Q: What is the target, and where is its site?

A: It is a bacterial DUF4258 domain-containing protein, possibly one domain of a longer chain. The site spans helices and neighbouring strands and loops. All structures and binding effects here are computed predictions, not experimental findings.

Q: The binder is an antibody Fv, numbered sequentially along each chain.

Target: MPILSLKSARSKIREILQGGHSTVFPTVHCKERMIERNVQMDDLLHLLFWGTVEHGQELDDKAQNIFRVTGGDIEGEPLIVVVQIVIEDNRLNCISVF

Starting design: VH: QVQLQESGPGLVKPSETLSLTCAVSGYSISPLPIVGWIRQPPGKGLEWIGSIFLGRSSYYNPSLKSRVTISVDTSKNQFSLKLSSVTAADTAVYYCAGLNAGDGFSFNWGQGTLVTVSS VL: QSVLTQPPSVSAAPGQKVTISCSGSSSNIRYYPVSWYQQLPGTAPKRLIYDNNERDSGIPDRFSGSKSGTSATLGITGLQTGDEADYYCGTYQSFYSQVFGGGTKLEIK

This is the structural model for those sequences.
């Protein structure tokens, strides 16, 4: 599985998002965090499309193509998503929001 | 290559509705992330009119919102602009624009069409 | 009245460099990617830079972009007479609205 640079990750996320909601898969944990933070799927899509991609914080995140995307929700409130890019499945696994 | 082509009347009378269509070719409008309209009065800067994001939500410049509607017709691969109650201040070159999901997400502009508001 | 503030004009000699500033706010530049557009006389705007610092396809590396806090900068080196144009910055705001700077006229002397 190729390891993505930040530039490639930014581009790949936007490419995958063209499939809309069907390409974005929040984990059970992510859904719970979204409820706690009052984050809707549209806020998540907005952040994934416009946000700044940074490397993940855990030691093995790079090998798994796990990134932080930082920016704002639709209303402009700060939002961060931890996302795994699964190239072979053309999908985004959203692990958590902050 | 995505190509965008504006069409519509070049002359509109005051108080009437300006109506433009953007035909998209070389790409399906349905998966385009953003489509929208921008205008430029002669000798002046760019003014965003409105956009549709991810085929879902319409957003309009607050200064125009009461008079503007943007709609999408996916079956014709087109989107449109209607601006009601026009005055001479609405004379401008009107551009349709959209993000291309191709290499680098290049933002494609139409060639622009001048709309003059005059009696 | 532009939401983003640019100098009305800048000038420089051929071969020199210039920077064009774009001042915004935490409602726009801080959270949203900045793009830069070149408009040659009588033509539609052409995107030079997207995602703050990424050159569009076919744009030479003498064009560069950067962002710090609520401000963005377009840099142009090795100035050529063909670079004489209006330059606009643009970005998004909290509600998906696009905003543009008022434009900067680059004059090559």

Is VH I34Y, in CDR-H1, predicted to improve on the starting design?

A: Yes, by a large margin, and it becomes the current lead. The starting design has no reliable modelled placement, whereas this one does. Yet Y34 makes no consistent target contact, so direct contacts don't explain the gain. The larger ring may help shape the binding surface.

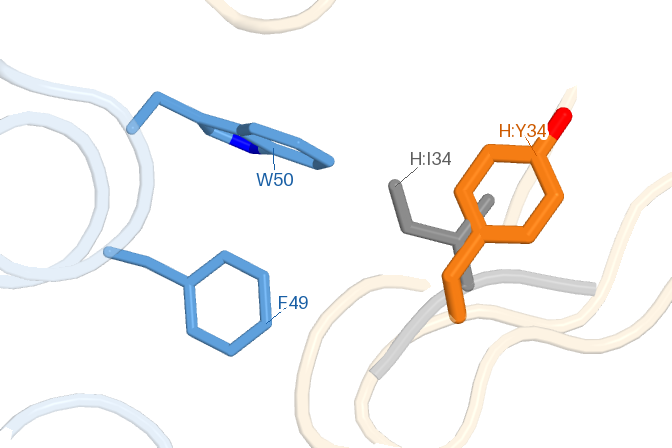
VH I34Y near target F49 and W50, with the old side chain gray, the new one orange and target residues blue. The close-ups each come from a single predicted structure, whose polar contacts are dashed; a bond that most other predictions lack is treated as absent in the text.

Q: Would you expect VH F53Q/A101N to help engage the target?

A: No, it should hinder engagement severely. In the current lead, F53 in CDR-H2 rests against target L45, H46 and F49, while A101 in CDR-H3 touches target R14 and hydrogen-bonds through its backbone to Q18. With both mutations, the placement becomes uncertain. Glutamine probably suits that largely hydrophobic patch poorly, but either mutation could be responsible.

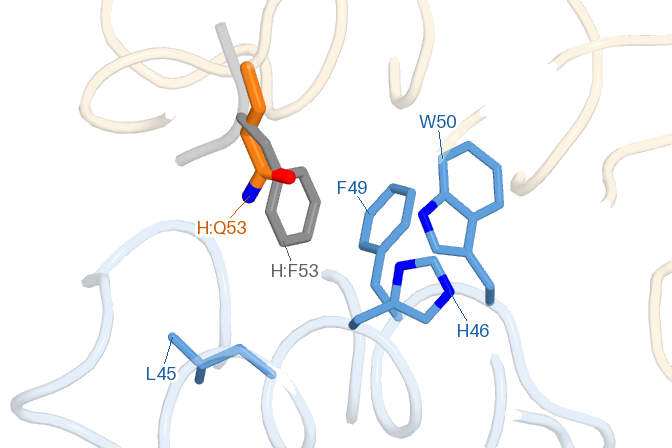
VH F53Q beside target L45, H46, F49 and W50.

Q: True or false: VL D51L/S94D weakens predicted binding.

A: True, greatly, and no dependable binding position remains. D51 in CDR-L2 forms a salt bridge with target R14, which leucine cannot do. S94 in CDR-L3 hydrogen-bonds to the backbone of target D73, where an added negative charge may be repelled. Their effects cannot be separated.

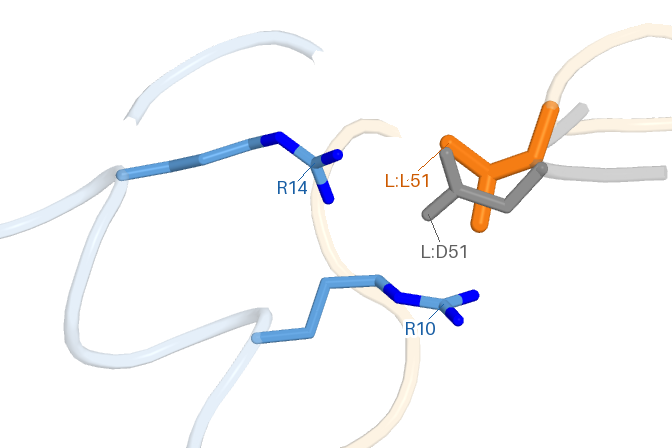
VL D51L beside target R10 and R14.

Q: Would VL Y92M/Y96W, both in CDR-L3, compromise the binder's hold?

A: Unlikely; the predicted hold stays about the same, so the current lead stands. M92 lies against target W50 and W96 against target H46, as the tyrosines do. Elsewhere, VL Y31 gains backbone hydrogen bonds to target T52, while VH F105 loses contact with W50. Bulky, uncharged replacements seem tolerable here.

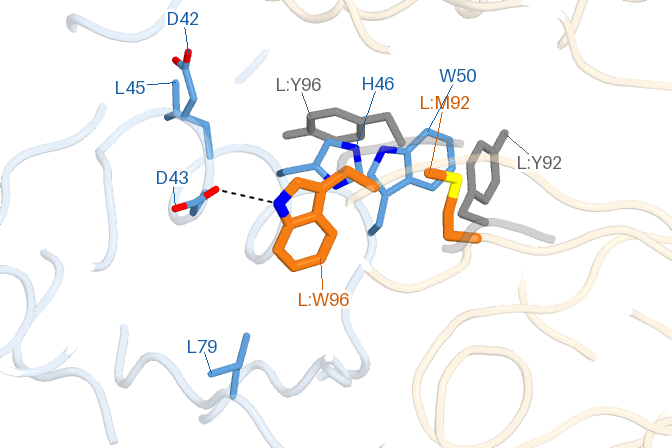
VL Y92M/Y96W near target D42, D43, H46 and W50.

Q: Is VH R56E, in CDR-H2, going to bind worse?

A: No, about equally in the model, and it is not kept. R56 forms a salt bridge with target D42 and touches L45. Glutamate gives these up and hydrogen-bonds to target H21 instead, suggesting that the salt bridge is dispensable.

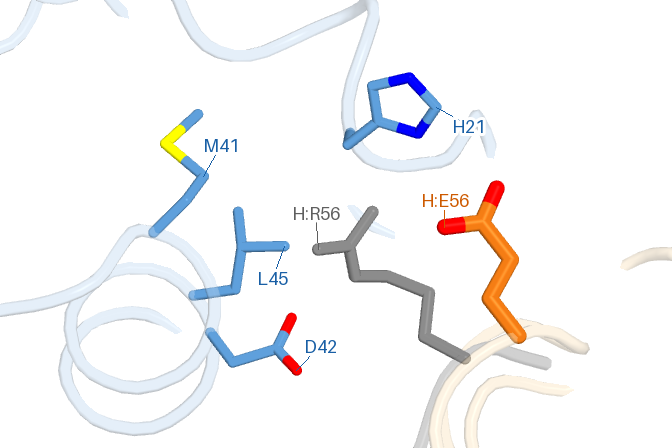
VH R56E near target H21, D42 and L45.

Q: Would VL Y31G, in CDR-L1, impair recognition?

A: Yes, predicted recognition suffers badly. The tyrosine covers target G71, G72, E77 and P78, whereas glycine only grazes the surface. Neighbouring VL Y32 also loses its contact and hydrogen bond with G72. Target glycines leave backbone exposed, and a flat ring probably covers it well.

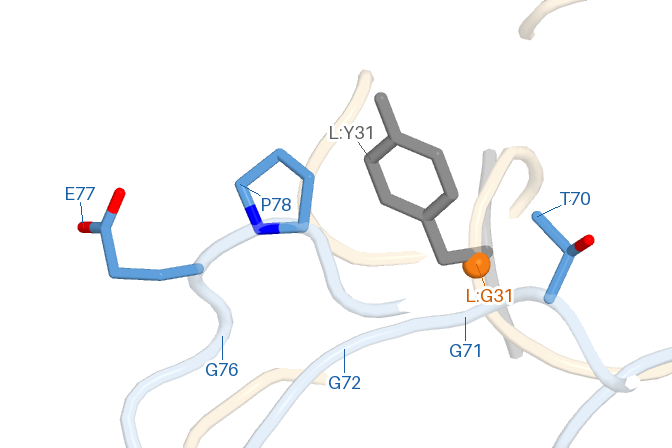
VL Y31G near target G71, G72, E77 and P78.

Q: Is VL S26L, also in CDR-L1, a predicted improvement?

A: No, roughly equal, and the current lead stays. Serine only brushes target G76, and leucine finds no lasting contact. This peripheral position apparently gives a hydrophobic side chain little to bury against.

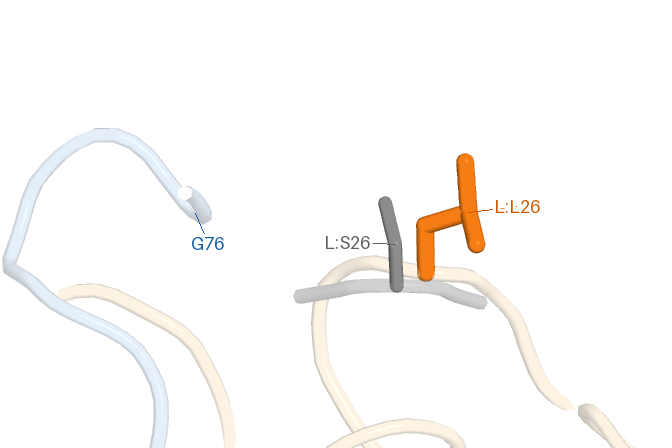
VL S26L near target G76.

Q: Should VL Y31N/Y92F help engagement?

A: No, it should hinder it greatly. Y31 covers the target's G71 to P78 patch and Y92 meets W50, but the new design cannot be placed reliably. Given Y31G, losing the ring at 31 is the likelier cause, although Y92F is not tested alone.

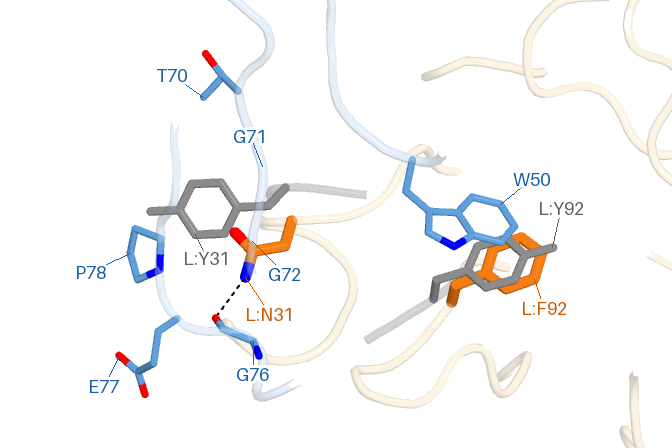
VL Y31N/Y92F near target W50, G71, G72 and P78.

Q: True or false: VL P33V/F95L makes a weaker binder.

A: False, it is predicted to be stronger and becomes the current lead. In CDR-L1, V33 keeps proline's contact with target W50 and adds a backbone-to-backbone hydrogen bond, plausibly because valine has the amide hydrogen that proline lacks. In CDR-L3, L95 meets target I74 as phenylalanine does. VL Y31 also gains backbone bonds to target T52, though those appear with Y92M/Y96W without benefit. The credit belongs to the pair.

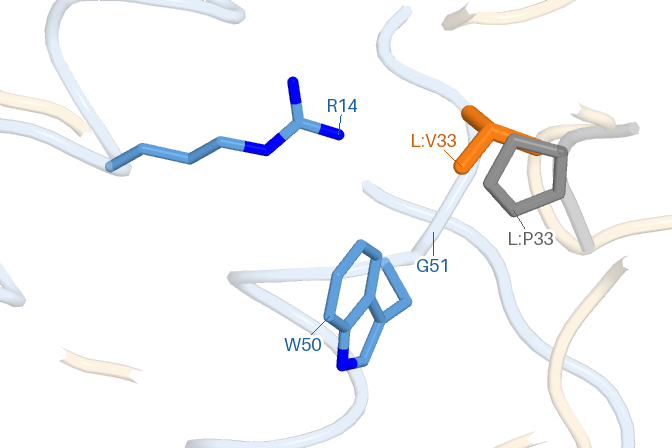
VL P33V near target R14, W50 and G51.

Q: Would VL Y92R compromise the hold?

A: Yes, the predicted hold loosens. Arginine still lies against target W50, but VL V33 loses its backbone bond there, and VH P31 loses its bond to target Q18. New contacts from VL L95 to target D43 and H46 do not appear to compensate. A charge may fit poorly where tyrosine and methionine are accommodated.

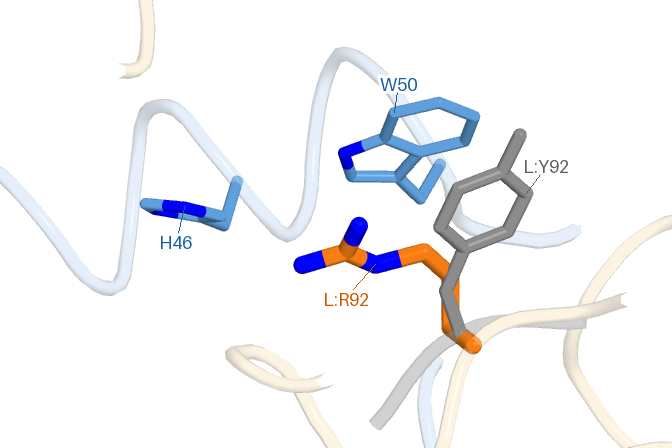
VL Y92R beside target H46 and W50.

Q: Is VH A101P going to bind worse?

A: No, about equally by prediction, and it is set aside. Proline touches target Q18 but loses alanine's backbone bond to it and the contact with R14. VH P31, N100 and G102 also lose their bonds to Q18, while VL S27 gains one to target D73. The Q18 bonds seem less essential than they look.

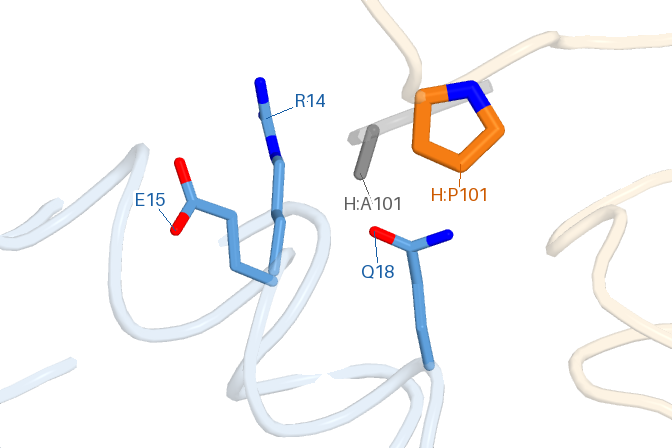
VH A101P near target R14, E15 and Q18.

Q: Would VH G104N with VL Y92R impair recognition?

A: Yes, the predicted impairment is large. Position 104 in CDR-H3 has no stable target contact as either residue, and R92 still meets target W50. VH P31, L54 and R56 lose interactions with target Q18, L17 and H21, respectively. The drop exceeds that of Y92R alone, and the contacts don't clearly say why.

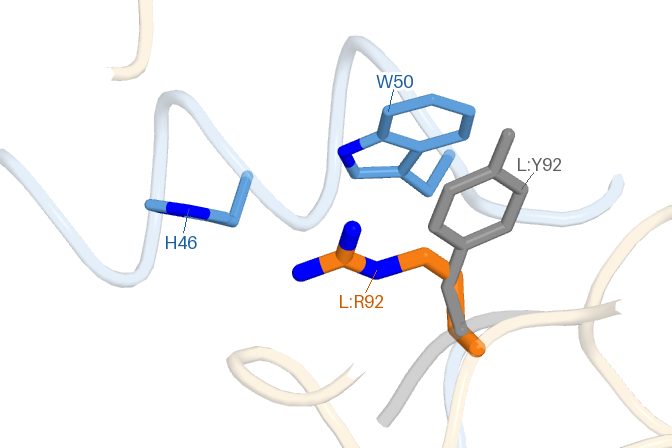
VL Y92R beside target H46 and W50.

Q: Is VH G104N by itself a predicted improvement?

A: No, roughly equal, so glycine stays. Asparagine just skims target S11. VH F53 gains contact with target W50, while several interactions with Q18 lapse. This suggests that G104N is costly only in company with Y92R.

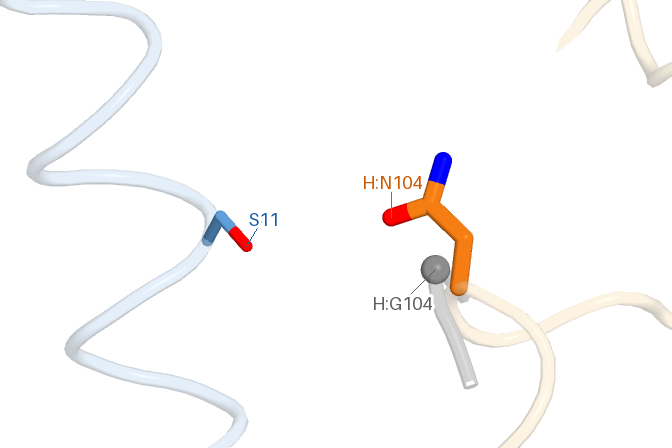
VH G104N near target S11.

Q: Would you expect VL E54D, in CDR-L2, to help?

A: No, predicted engagement is essentially unaffected, and glutamate stays. The shorter aspartate loses some surface contact with target K7 but keeps the salt bridge. Either acid seems able to reach this flexible lysine.

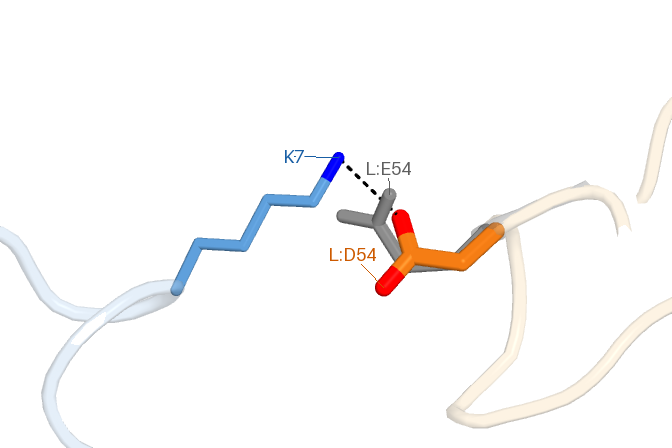
VL E54D beside target K7.

Q: True or false: VH R56E with VL Y92R weakens binding.

A: True, it is predicted to be weaker. E56 keeps the hydrogen bond to target H21 that R56 makes in the current lead, but gives up D42 and L45. R92 stays against target W50, and VL V33 again loses its backbone bond. Since R56E alone is neutral in the earlier lead and Y92R alone hurts, Y92R is the likely cause.

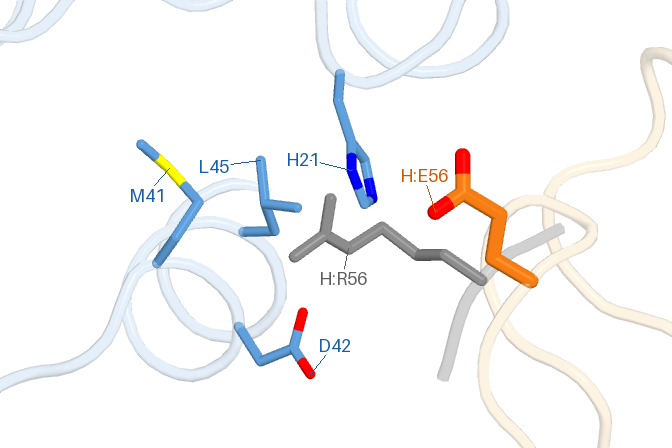
VH R56E near target H21, D42 and L45.

Q: Would VH G55R/R56E compromise the hold?

A: Unlikely; the predicted hold tightens, making this the current lead. G55 in CDR-H2 has no persistent target contact, whereas R55 reaches the backbone of target Q18 with a hydrogen bond. E56 rests against target H21, without arginine's hydrogen bond or its D42 salt bridge. VH Y34 now hydrogen-bonds to target H46 and W50 and touches F49, though VH P31 and N100 lose their bonds to Q18. The earlier neutral R56E points toward G55R, but that mutation is never tested alone, so the two may cooperate.

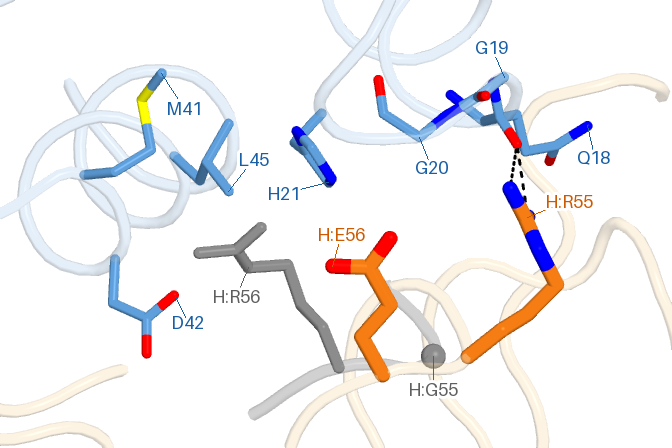
VH G55R/R56E near target Q18, H21, D42 and L45.

Q: Which design is best overall?

A: That one, carrying VH I34Y/G55R/R56E and VL P33V/F95L. It is predicted to bind far better than the starting design, with a confidently modelled interface.

Final design: VH: QVQLQESGPGLVKPSETLSLTCAVSGYSISPLPYVGWIRQPPGKGLEWIGSIFLRESSYYNPSLKSRVTISVDTSKNQFSLKLSSVTAADTAVYYCAGLNAGDGFSFNWGQGTLVTVSS VL: QSVLTQPPSVSAAPGQKVTISCSGSSSNIRYYVVSWYQQLPGTAPKRLIYDNNERDSGIPDRFSGSKSGTSATLGITGLQTGDEADYYCGTYQSLYSQVFGGGTKLEIK

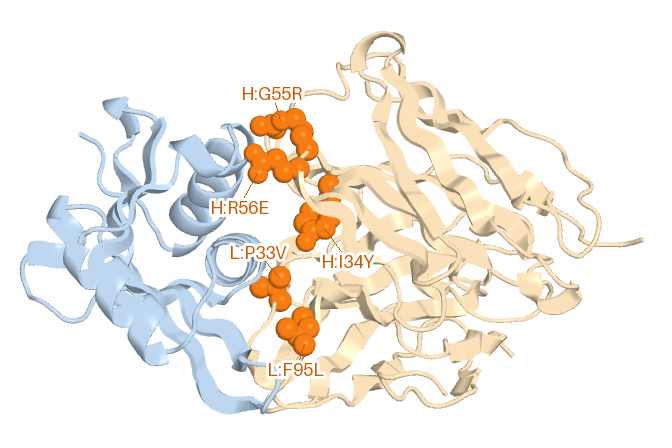
The final complex, with the target pale blue, the binder pale orange and side chains that differ from the start as orange spheres.

Q: What does this target want from a binder?

A: The predictions favor aromatic and hydrophobic side chains around target L45, H46, F49 and W50: VH Y34, F53 and F105, with bulky, uncharged residues at VL 92 and 96. They favor rings at VL 31 and 32 over target G71 and G72, a backbone free to hydrogen-bond at VL 33, and a hydrophobic VL 95 against target I74.

Around this core, they favor acids at VL 51 and 54 facing target R14 and K7, serine at VL 94 near target D73, and VH R55 paired with E56 near target Q18 and H21. Some of these preferences rest only on contacts or paired mutations.

The mutations tried alone at VL 26, VH 101 and VH 104 offer no predicted gain. The predictions argue against shrinking VL Y31, putting arginine at VL 92, or introducing either VH F53Q/A101N or VL D51L/S94D.